Minibinder design against NrdR

The target was the transcriptional repressor NrdR from Chloroflexota, possibly a single domain of it.

Target sequence: MNCPECNNDSNKVIESRESSNSIRRRRECISCNERFTTYEKIHITSITVVKRDWSKQDFSIEKLERSIRIACAKRPINDLDISKLILDVEKEVNSLNQANVESKKIGEIVINKLKKLDDVSYIRFASVYKDFKNLSYFEDELNDLSKK

Starting binder: GDMTPEELQEMLDKVYEALPKRSPEEVEAIVERVELILVIYDFFIADLSEELKEKRRKIREKAKEIINQ

Modelled complex:
Amino acid sequence: MNCPECNNDSNKVIESRESSNSIRRRRECISCNERFTTYEKIHITSITVVKRDWSKQDFSIEKLERSIRIACAKRPINDLDISKLILDVEKEVNSLNQANVESKKIGEIVINKLKKLDDVSYIRFASVYKDFKNLSYFEDELNDLSKK
Amino acid sequence: GDMTPEELQEMLDKVYEALPKRSPEEVEAIVERVELILVIYDFFIADLSEELKEKRRKIREKAKEIINQ
Repeated sequence: MNCPECNNDSNKVIESRESSNSIRRRRECISCNERFTTYEKIHITSITVVKRDWSKQDFSIEKLERSIRIACAKRPINDLDISKLILDVEKEVNSLNQANVESKKIGEIVINKLKKLDDVSYIRFASVYKDFKNLSYFEDELNDLSKK
Repeated sequence: GDMTPEELQEMLDKVYEALPKRSPEEVEAIVERVELILVIYDFFIADLSEELKEKRRKIREKAKEIINQ
């Protein structure tokens, strides 16, 4: 941390203030008494998703996009709006500033955004995501199919 | 609870057996739902096993045959 005036690397912190994603520090150069401000952020190079079974996988926006686009299939939704939703999900996941993110948190983000985008797409996604135990109804449909 | 890998395998087996009995339009709808179930499961619940991936591949191929004649 070099002073912007004299390039001396020794300084003291005279004040710190926290915000949601950073620490703002007011510093004073020991050599020339110049005061300057620095910001400290956690640098996260990649995000890992923690699945419900506690297994881990690197966050793949492409994988998530596929699930969203399948849910939106054949709906009268502007492609730009779907793309914007996907970018907004990625942005919100990154803004958590966590190296390991529970899949539940990502699911809540997706569900809330889909609900605002299109009610049918939301129902399609939510009917699978929220309650896998209701797959017994899908199995009943499959049993009817196999009887033909 | 969540569907077990065994329950998911049984569901995919039932789908595979039912596809030849359906119209191309019905097959397309069934496959879309299966794909959504599997993508959501893989992202949120647990990794798909190699056996599940193989069953998905077979369903995709059979569906393609029916849809495209």

Every structure described here, and every gain, loss or lack of change, was computed rather than measured.

Step 1 combined Ile30→Val, Ile40→Ser and Ala46→Ile in the starting binder, and computed binding went down sharply. Ile40, on the binder's second helix, had packed against target Phe125, Val128, Tyr129 and Phe132. Serine kept only Phe132 and added a hydrogen bond to target Ser67. Val30 lost touch with target Leu145, while Ile46 still rested on target Asp53. Putting a small polar residue in a hydrophobic patch was the likeliest cause, though it was not tested alone.

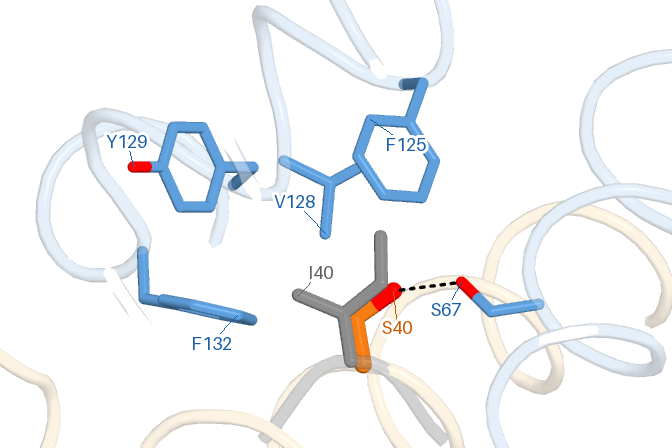
Binder Ile40→Ser, with the old side chain gray, the new one orange, and target Ser67, Phe125, Val128, Tyr129 and Phe132 blue. Throughout, dashed lines are the polar contacts of just the one model drawn; the discussion ignores those that don't recur across predictions.

Step 2 tried Phe43→Met, which left predicted binding about the same. The ring had lain against target Phe59, Lys63, Leu64 and Ile106, whereas methionine kept only Lys63 and Leu64. A flexible hydrophobic chain apparently filled enough of this site. The starting binder remained the working design.

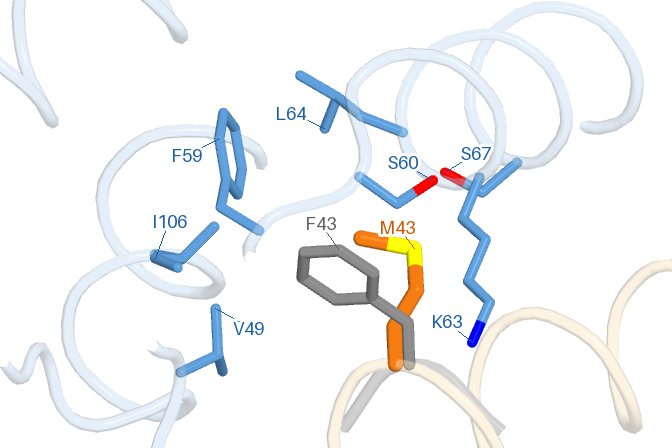
Phe43→Met among target Phe59, Lys63, Leu64 and Ile106.

In step 3, Ile30→Leu had a neutral predicted effect. The side chain moved from target Leu145 to Phe138 and Leu142, trading one hydrophobic contact surface for another along the same target helix. It was not kept.

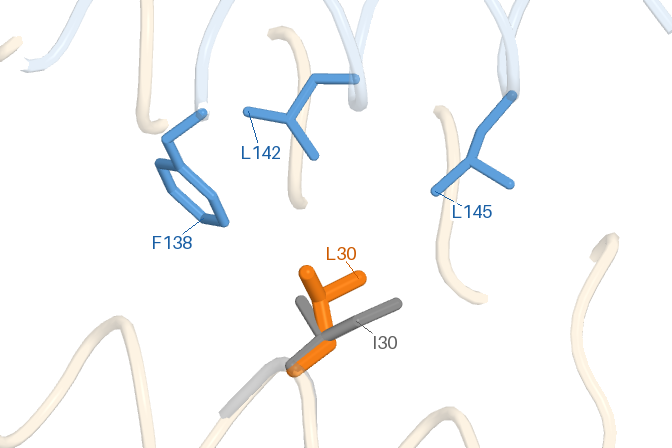
Ile30→Leu beside target Phe138, Leu142 and Leu145.

Step 4 made Leu36→Asn, Tyr41→Phe and Arg60→Lys, and the binder was far less likely to bind, by the model. Leu36 had packed against target Ser67, Ile70, Arg124 and Val128. Asparagine kept Ile70 and hydrogen-bonded to the Arg124 backbone, probably poor compensation for the lost nonpolar packing. Phe41 still met target Phe132, and Lys60 no longer sat near target Arg66. All three were dropped.

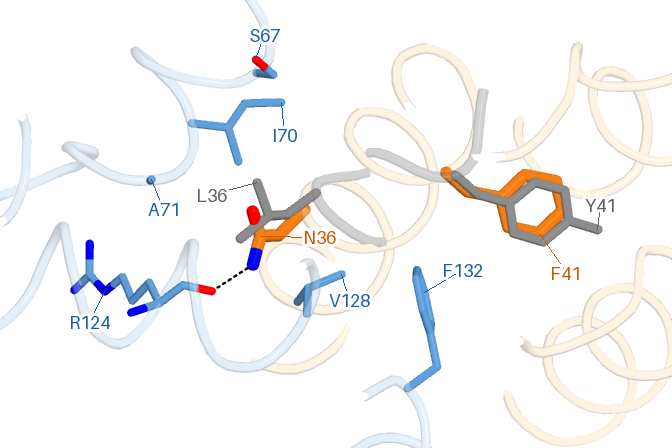
Leu36→Asn and Tyr41→Phe with target Ser67, Ile70, Arg124, Val128 and Phe132.

Step 5 tested Leu36→Gly alone, and predicted binding was much weaker. Glycine only grazed target Ile70, leaving the leucine's site nearly empty, and binder Ile40 lost target Phe132. Glycine also tends to destabilize helices, so both packing and helix support may have suffered. Leu36 stayed.

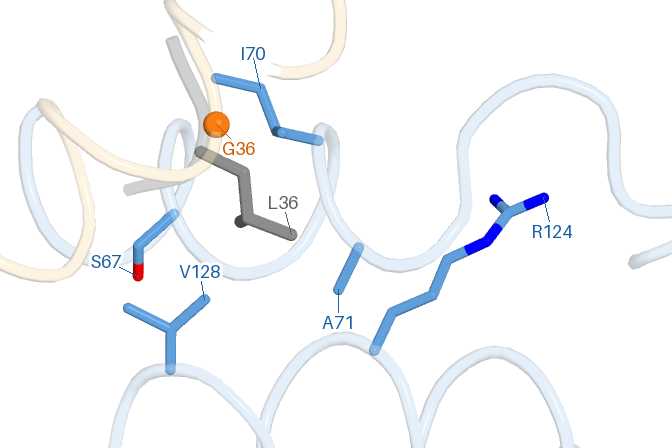
Leu36→Gly facing target Ile70, Ala71, Arg124 and Val128.

Step 6, Glu7→Asp on the first helix, made no real difference to computed binding. Glutamate had no steady partner, and aspartate only brushed target Glu139, so shortening the side chain had little to disturb. The working design was unchanged.

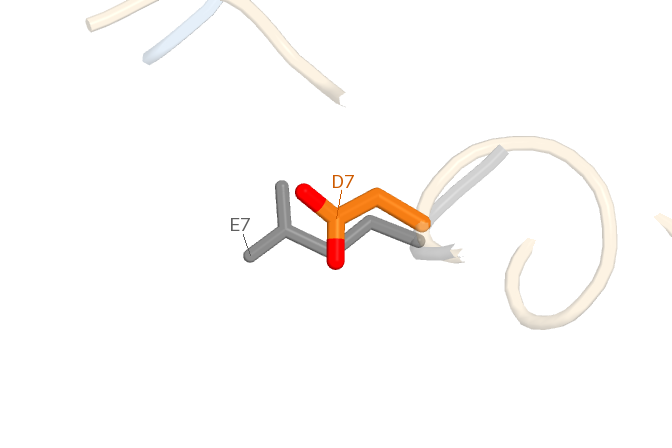
Glu7→Asp, with no target residue near enough to be drawn.

Step 7 paired Asp47→Glu with Arg60→Lys, and the predicted effect was positive. Asp47, in the loop after the second helix, had formed a salt bridge with target Lys51, while glutamate only lightly touched Lys51 and Gln57. Lys60 remained near the like-charged target Arg66. Binder Met11 and Val39 gained packing on target Glu139 and Ile70, respectively, but the contacts did not clearly explain the gain. This became the working design.

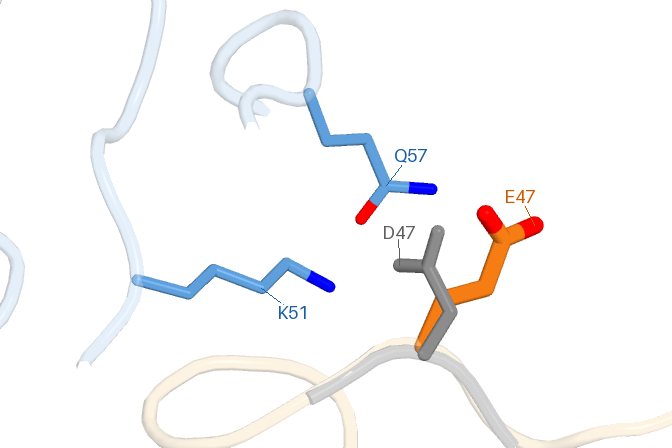
Asp47→Glu near target Lys51 and Gln57.

Step 8 introduced Glu28→Leu and Phe44→Met, a pair computed to be strongly unfavorable. Phe44 had filled a pocket lined by target Leu64, Ser103, Ile106, Gly107, Phe125 and Tyr129. Methionine preserved its backbone hydrogen bonds but packed only on Ser103 and Tyr129. Leu28 gave up a salt bridge to target Lys74, although binder Glu32 took it over, which made the underfilled pocket the more plausible cause. Neither was retained.

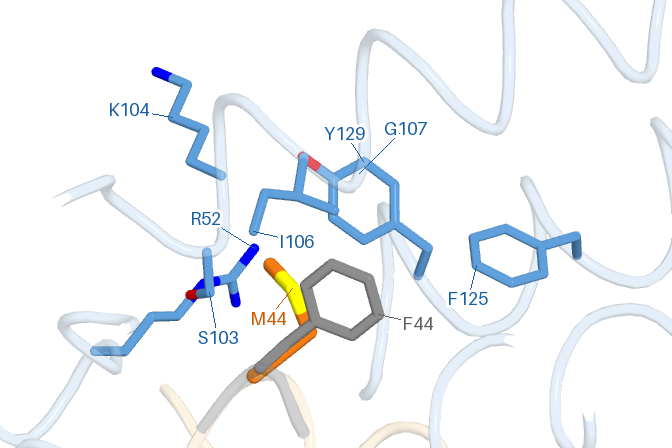
Phe44→Met among target Arg52, Ser103, Ile106, Gly107, Phe125 and Tyr129.

With Phe44→Leu and Ile45→Glu in step 9, computed binding went down. Leucine held target Ser103, Ile106, Phe125 and Tyr129 but missed Leu64 and Gly107. Glu45 still touched target Phe132, now with a charged side chain. The backbone hydrogen bonds from these positions to target Arg52, Asp53 and Ser103 disappeared. Either replacement could have contributed, and both were discarded.

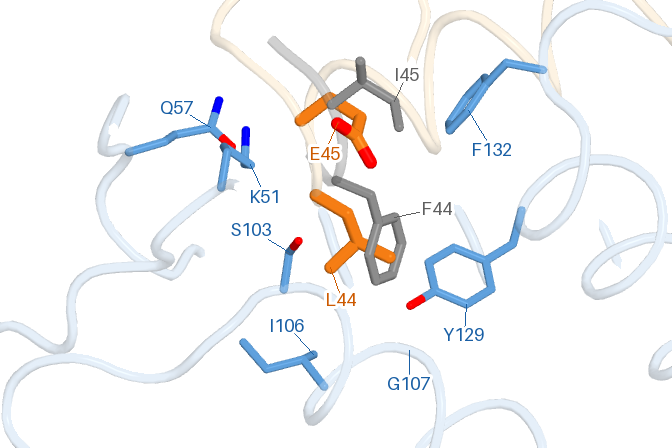
Phe44→Leu and Ile45→Glu with target Ser103, Ile106, Tyr129 and Phe132.

Step 10 brought Ala29→Lys, Glu32→Trp and Ile45→Val, and predicted binding was stronger. Glu32 had only skimmed target Ile70, Ala73 and Lys74. Tryptophan packed on Ile70 and Arg124 and hydrogen-bonded to the Ile70 backbone, a role that suits a broad ring bearing an NH group. Val45 kept isoleucine's contacts, Lys29 made no steady contact, and binder Gly1 gained hydrogen bonds to target Asp131, Phe132 and Lys133. Tryptophan was a plausible but unproven source of the gain, and all three entered the working design.

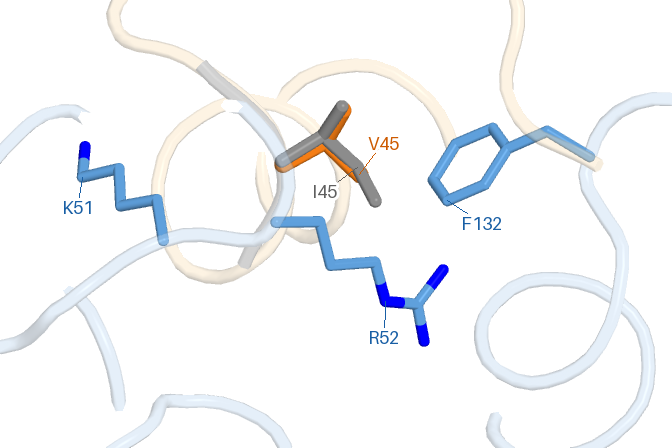
Ile45→Val next to target Lys51, Arg52 and Phe132.

Step 11 made Glu7→Trp, Arg22→Val and Leu36→Tyr, with a strongly negative predicted effect. Tyr36 kept target Ile70 and Val128 but lost Ala71 and Arg124, suggesting that the larger ring fitted leucine's site poorly. Trp7 exchanged a salt bridge with target Lys133 for contacts with Leu135 and Glu139, and Val22 still packed on target Leu145. Binder Gly1 also lost its hydrogen bonds, so the cause was uncertain. The set was dropped.

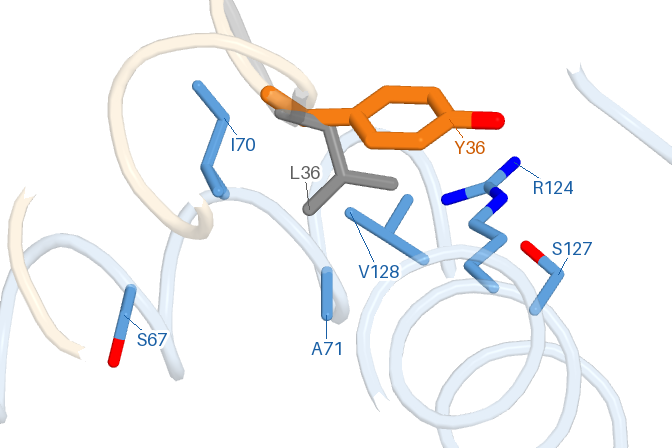
Leu36→Tyr amid target Ile70, Ala71, Arg124 and Val128.

In step 12, Arg22→Tyr and Glu47→Ser left the binder about as likely to bind, by the model. Tyr22 added target Leu142 to the existing Leu145 contact, and Ser47 hydrogen-bonded to target Lys51. Both are loop positions, where extra contacts may count for little. Neither was carried forward.

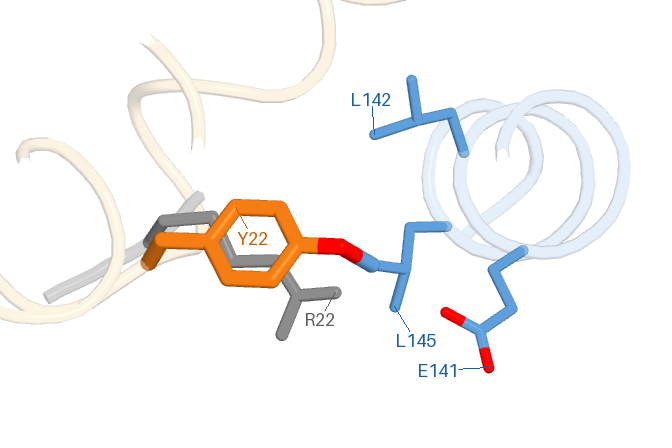
Arg22→Tyr alongside target Glu141, Leu142 and Leu145.

Step 13 tried Glu28→Trp, and computed binding held steady. The salt bridge to target Lys74 gave way to packing against the same lysine. A negative charge therefore seemed dispensable here, consistent with Phe44 mattering more in step 8. Glu28 stayed.

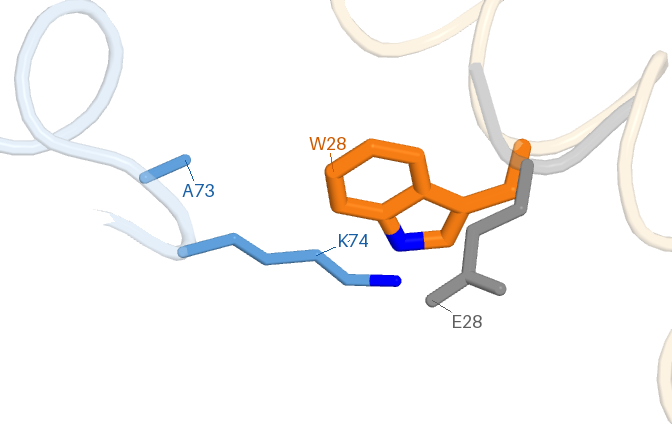
Glu28→Trp by target Ala73 and Lys74.

Step 14 combined Lys14→Glu, Phe43→Tyr and Phe44→Ile, and predicted binding was far weaker. Ile44 packed on target Arg52, Ser103 and Tyr129 but left Leu64, Ile106, Gly107 and Phe125, again underfilling the pocket. Tyr43 lost target Phe59. The charge reversal at position 14 turned a salt bridge with target Glu139 into a like-charge pairing. Each could have hurt, and none was kept.

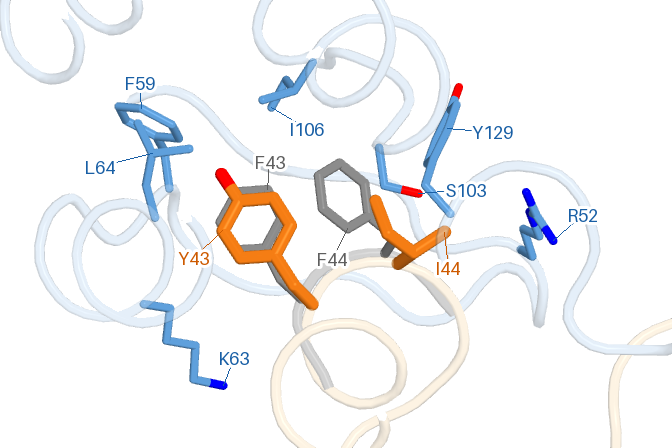
Phe44→Ile and Phe43→Tyr with target Phe59, Leu64, Ser103, Ile106 and Tyr129.

Step 15 made the single replacement Val39→Ala, which was computed to be favorable. Valine had packed on target Arg66, Ser67 and Ile70, while alanine touched only Ser67. Binder Glu35 gained a salt bridge with Arg66, and binder Asp42 gained packing on target Lys63. The smaller residue may have let the helix settle better, and alanine also favors helices more than valine does. It joined the working design.

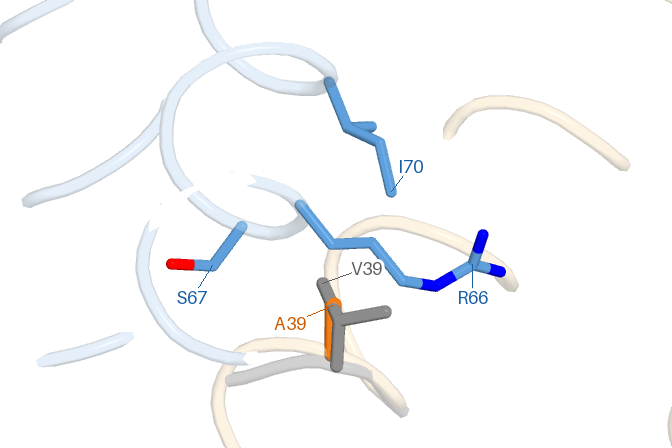
Val39→Ala opposite target Arg66, Ser67 and Ile70.

For Arg22→Gln in step 16, the predicted effect was negligible. Arginine's packing on target Leu145 faded to a light touch, suggesting that this loop contact contributed little. Arg22 was retained.

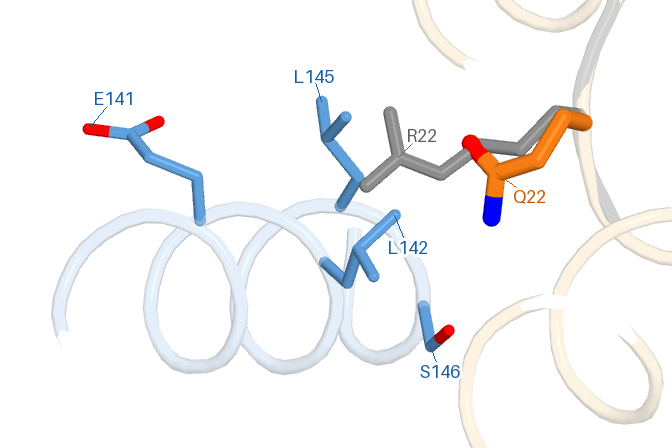
Arg22→Gln near target Leu142, Leu145 and Ser146.

Step 17 paired Glu10→Gln with Val15→Ala, and predicted binding stayed level. Position 10 had no steady target contact in either form. Ala15 kept target Leu142 but lost Phe138, so this part of the first helix seemed to tolerate less bulk. The pair was not adopted.

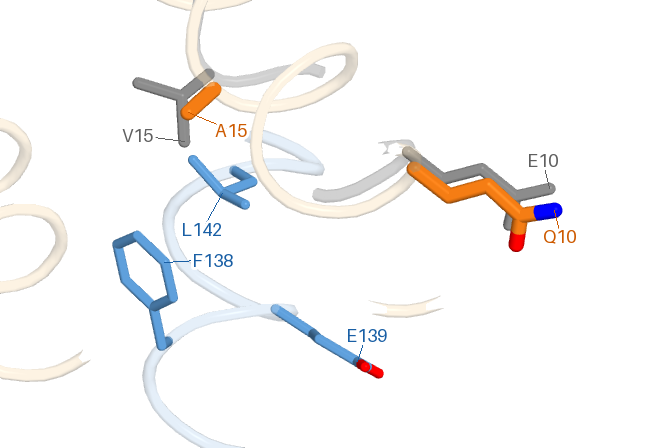
Val15→Ala and Glu10→Gln with target Phe138, Glu139 and Leu142.

Step 18, Glu17→Ser, was computed to be neutral. Neither side chain made steady contact with the target, which probably explained the indifference, and the working design stayed as it was.

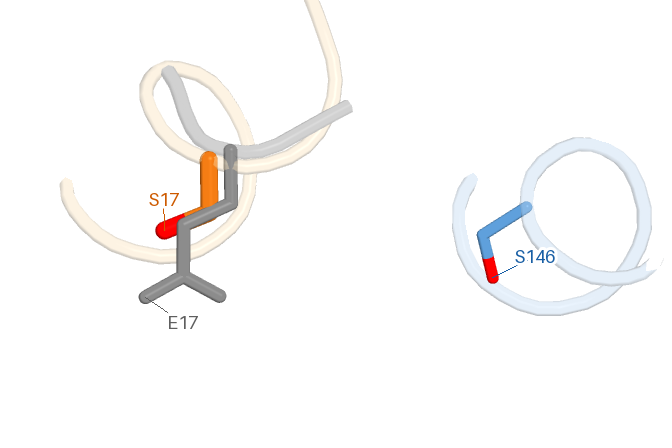
Glu17→Ser with target Ser146.

The best design overall was the one from step 15, carrying Ala29→Lys, Glu32→Trp, Val39→Ala, Ile45→Val, Asp47→Glu and Arg60→Lys. By the model, it was far more likely to bind than the starting binder, and its interface was predicted with confidence.

Final binder: GDMTPEELQEMLDKVYEALPKRSPEEVEKIVWRVELILAIYDFFVAELSEELKEKRRKIKEKAKEIINQ

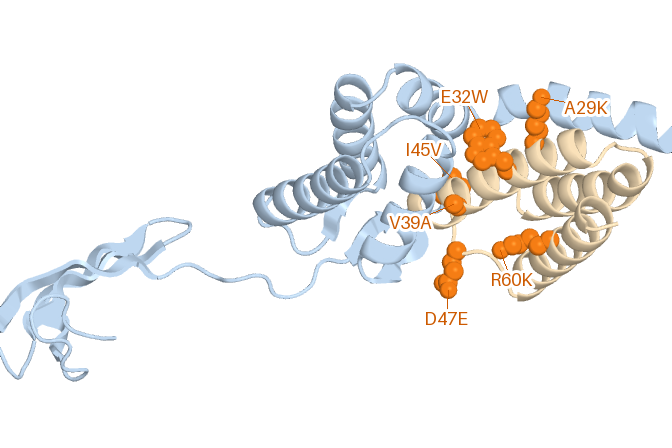
The final complex, with the target pale blue, the binder pale orange and the side chains that differ from the start as orange spheres.

The predictions favored a hydrophobic face on the binder's second helix, sized closely to the target. They favored Leu36 against target Ile70, Arg124 and Val128, Ile40 against the patch from target Phe125 to Phe132, and Phe44 in the pocket by target Ile106 and Tyr129. The evidence was most direct for Leu36, since positions 40 and 44 were only changed in combinations. Alanine was preferred to valine at 39, and position 43 accepted methionine as well as phenylalanine. Trp32 and Val45 belonged to a favorable set, with the backbone at 44 and 45 hydrogen-bonded to the target's Arg52 and Asp53 loop.

The predictions argued against glycine, asparagine or tyrosine at 36, serine at 40, and methionine, leucine or isoleucine at 44. New hydrogen bonds did not appear to make up for lost hydrophobic packing in this core. Binder positions 17, 22, 28 and 30 were more forgiving, but the single replacements tried there brought no predicted gain.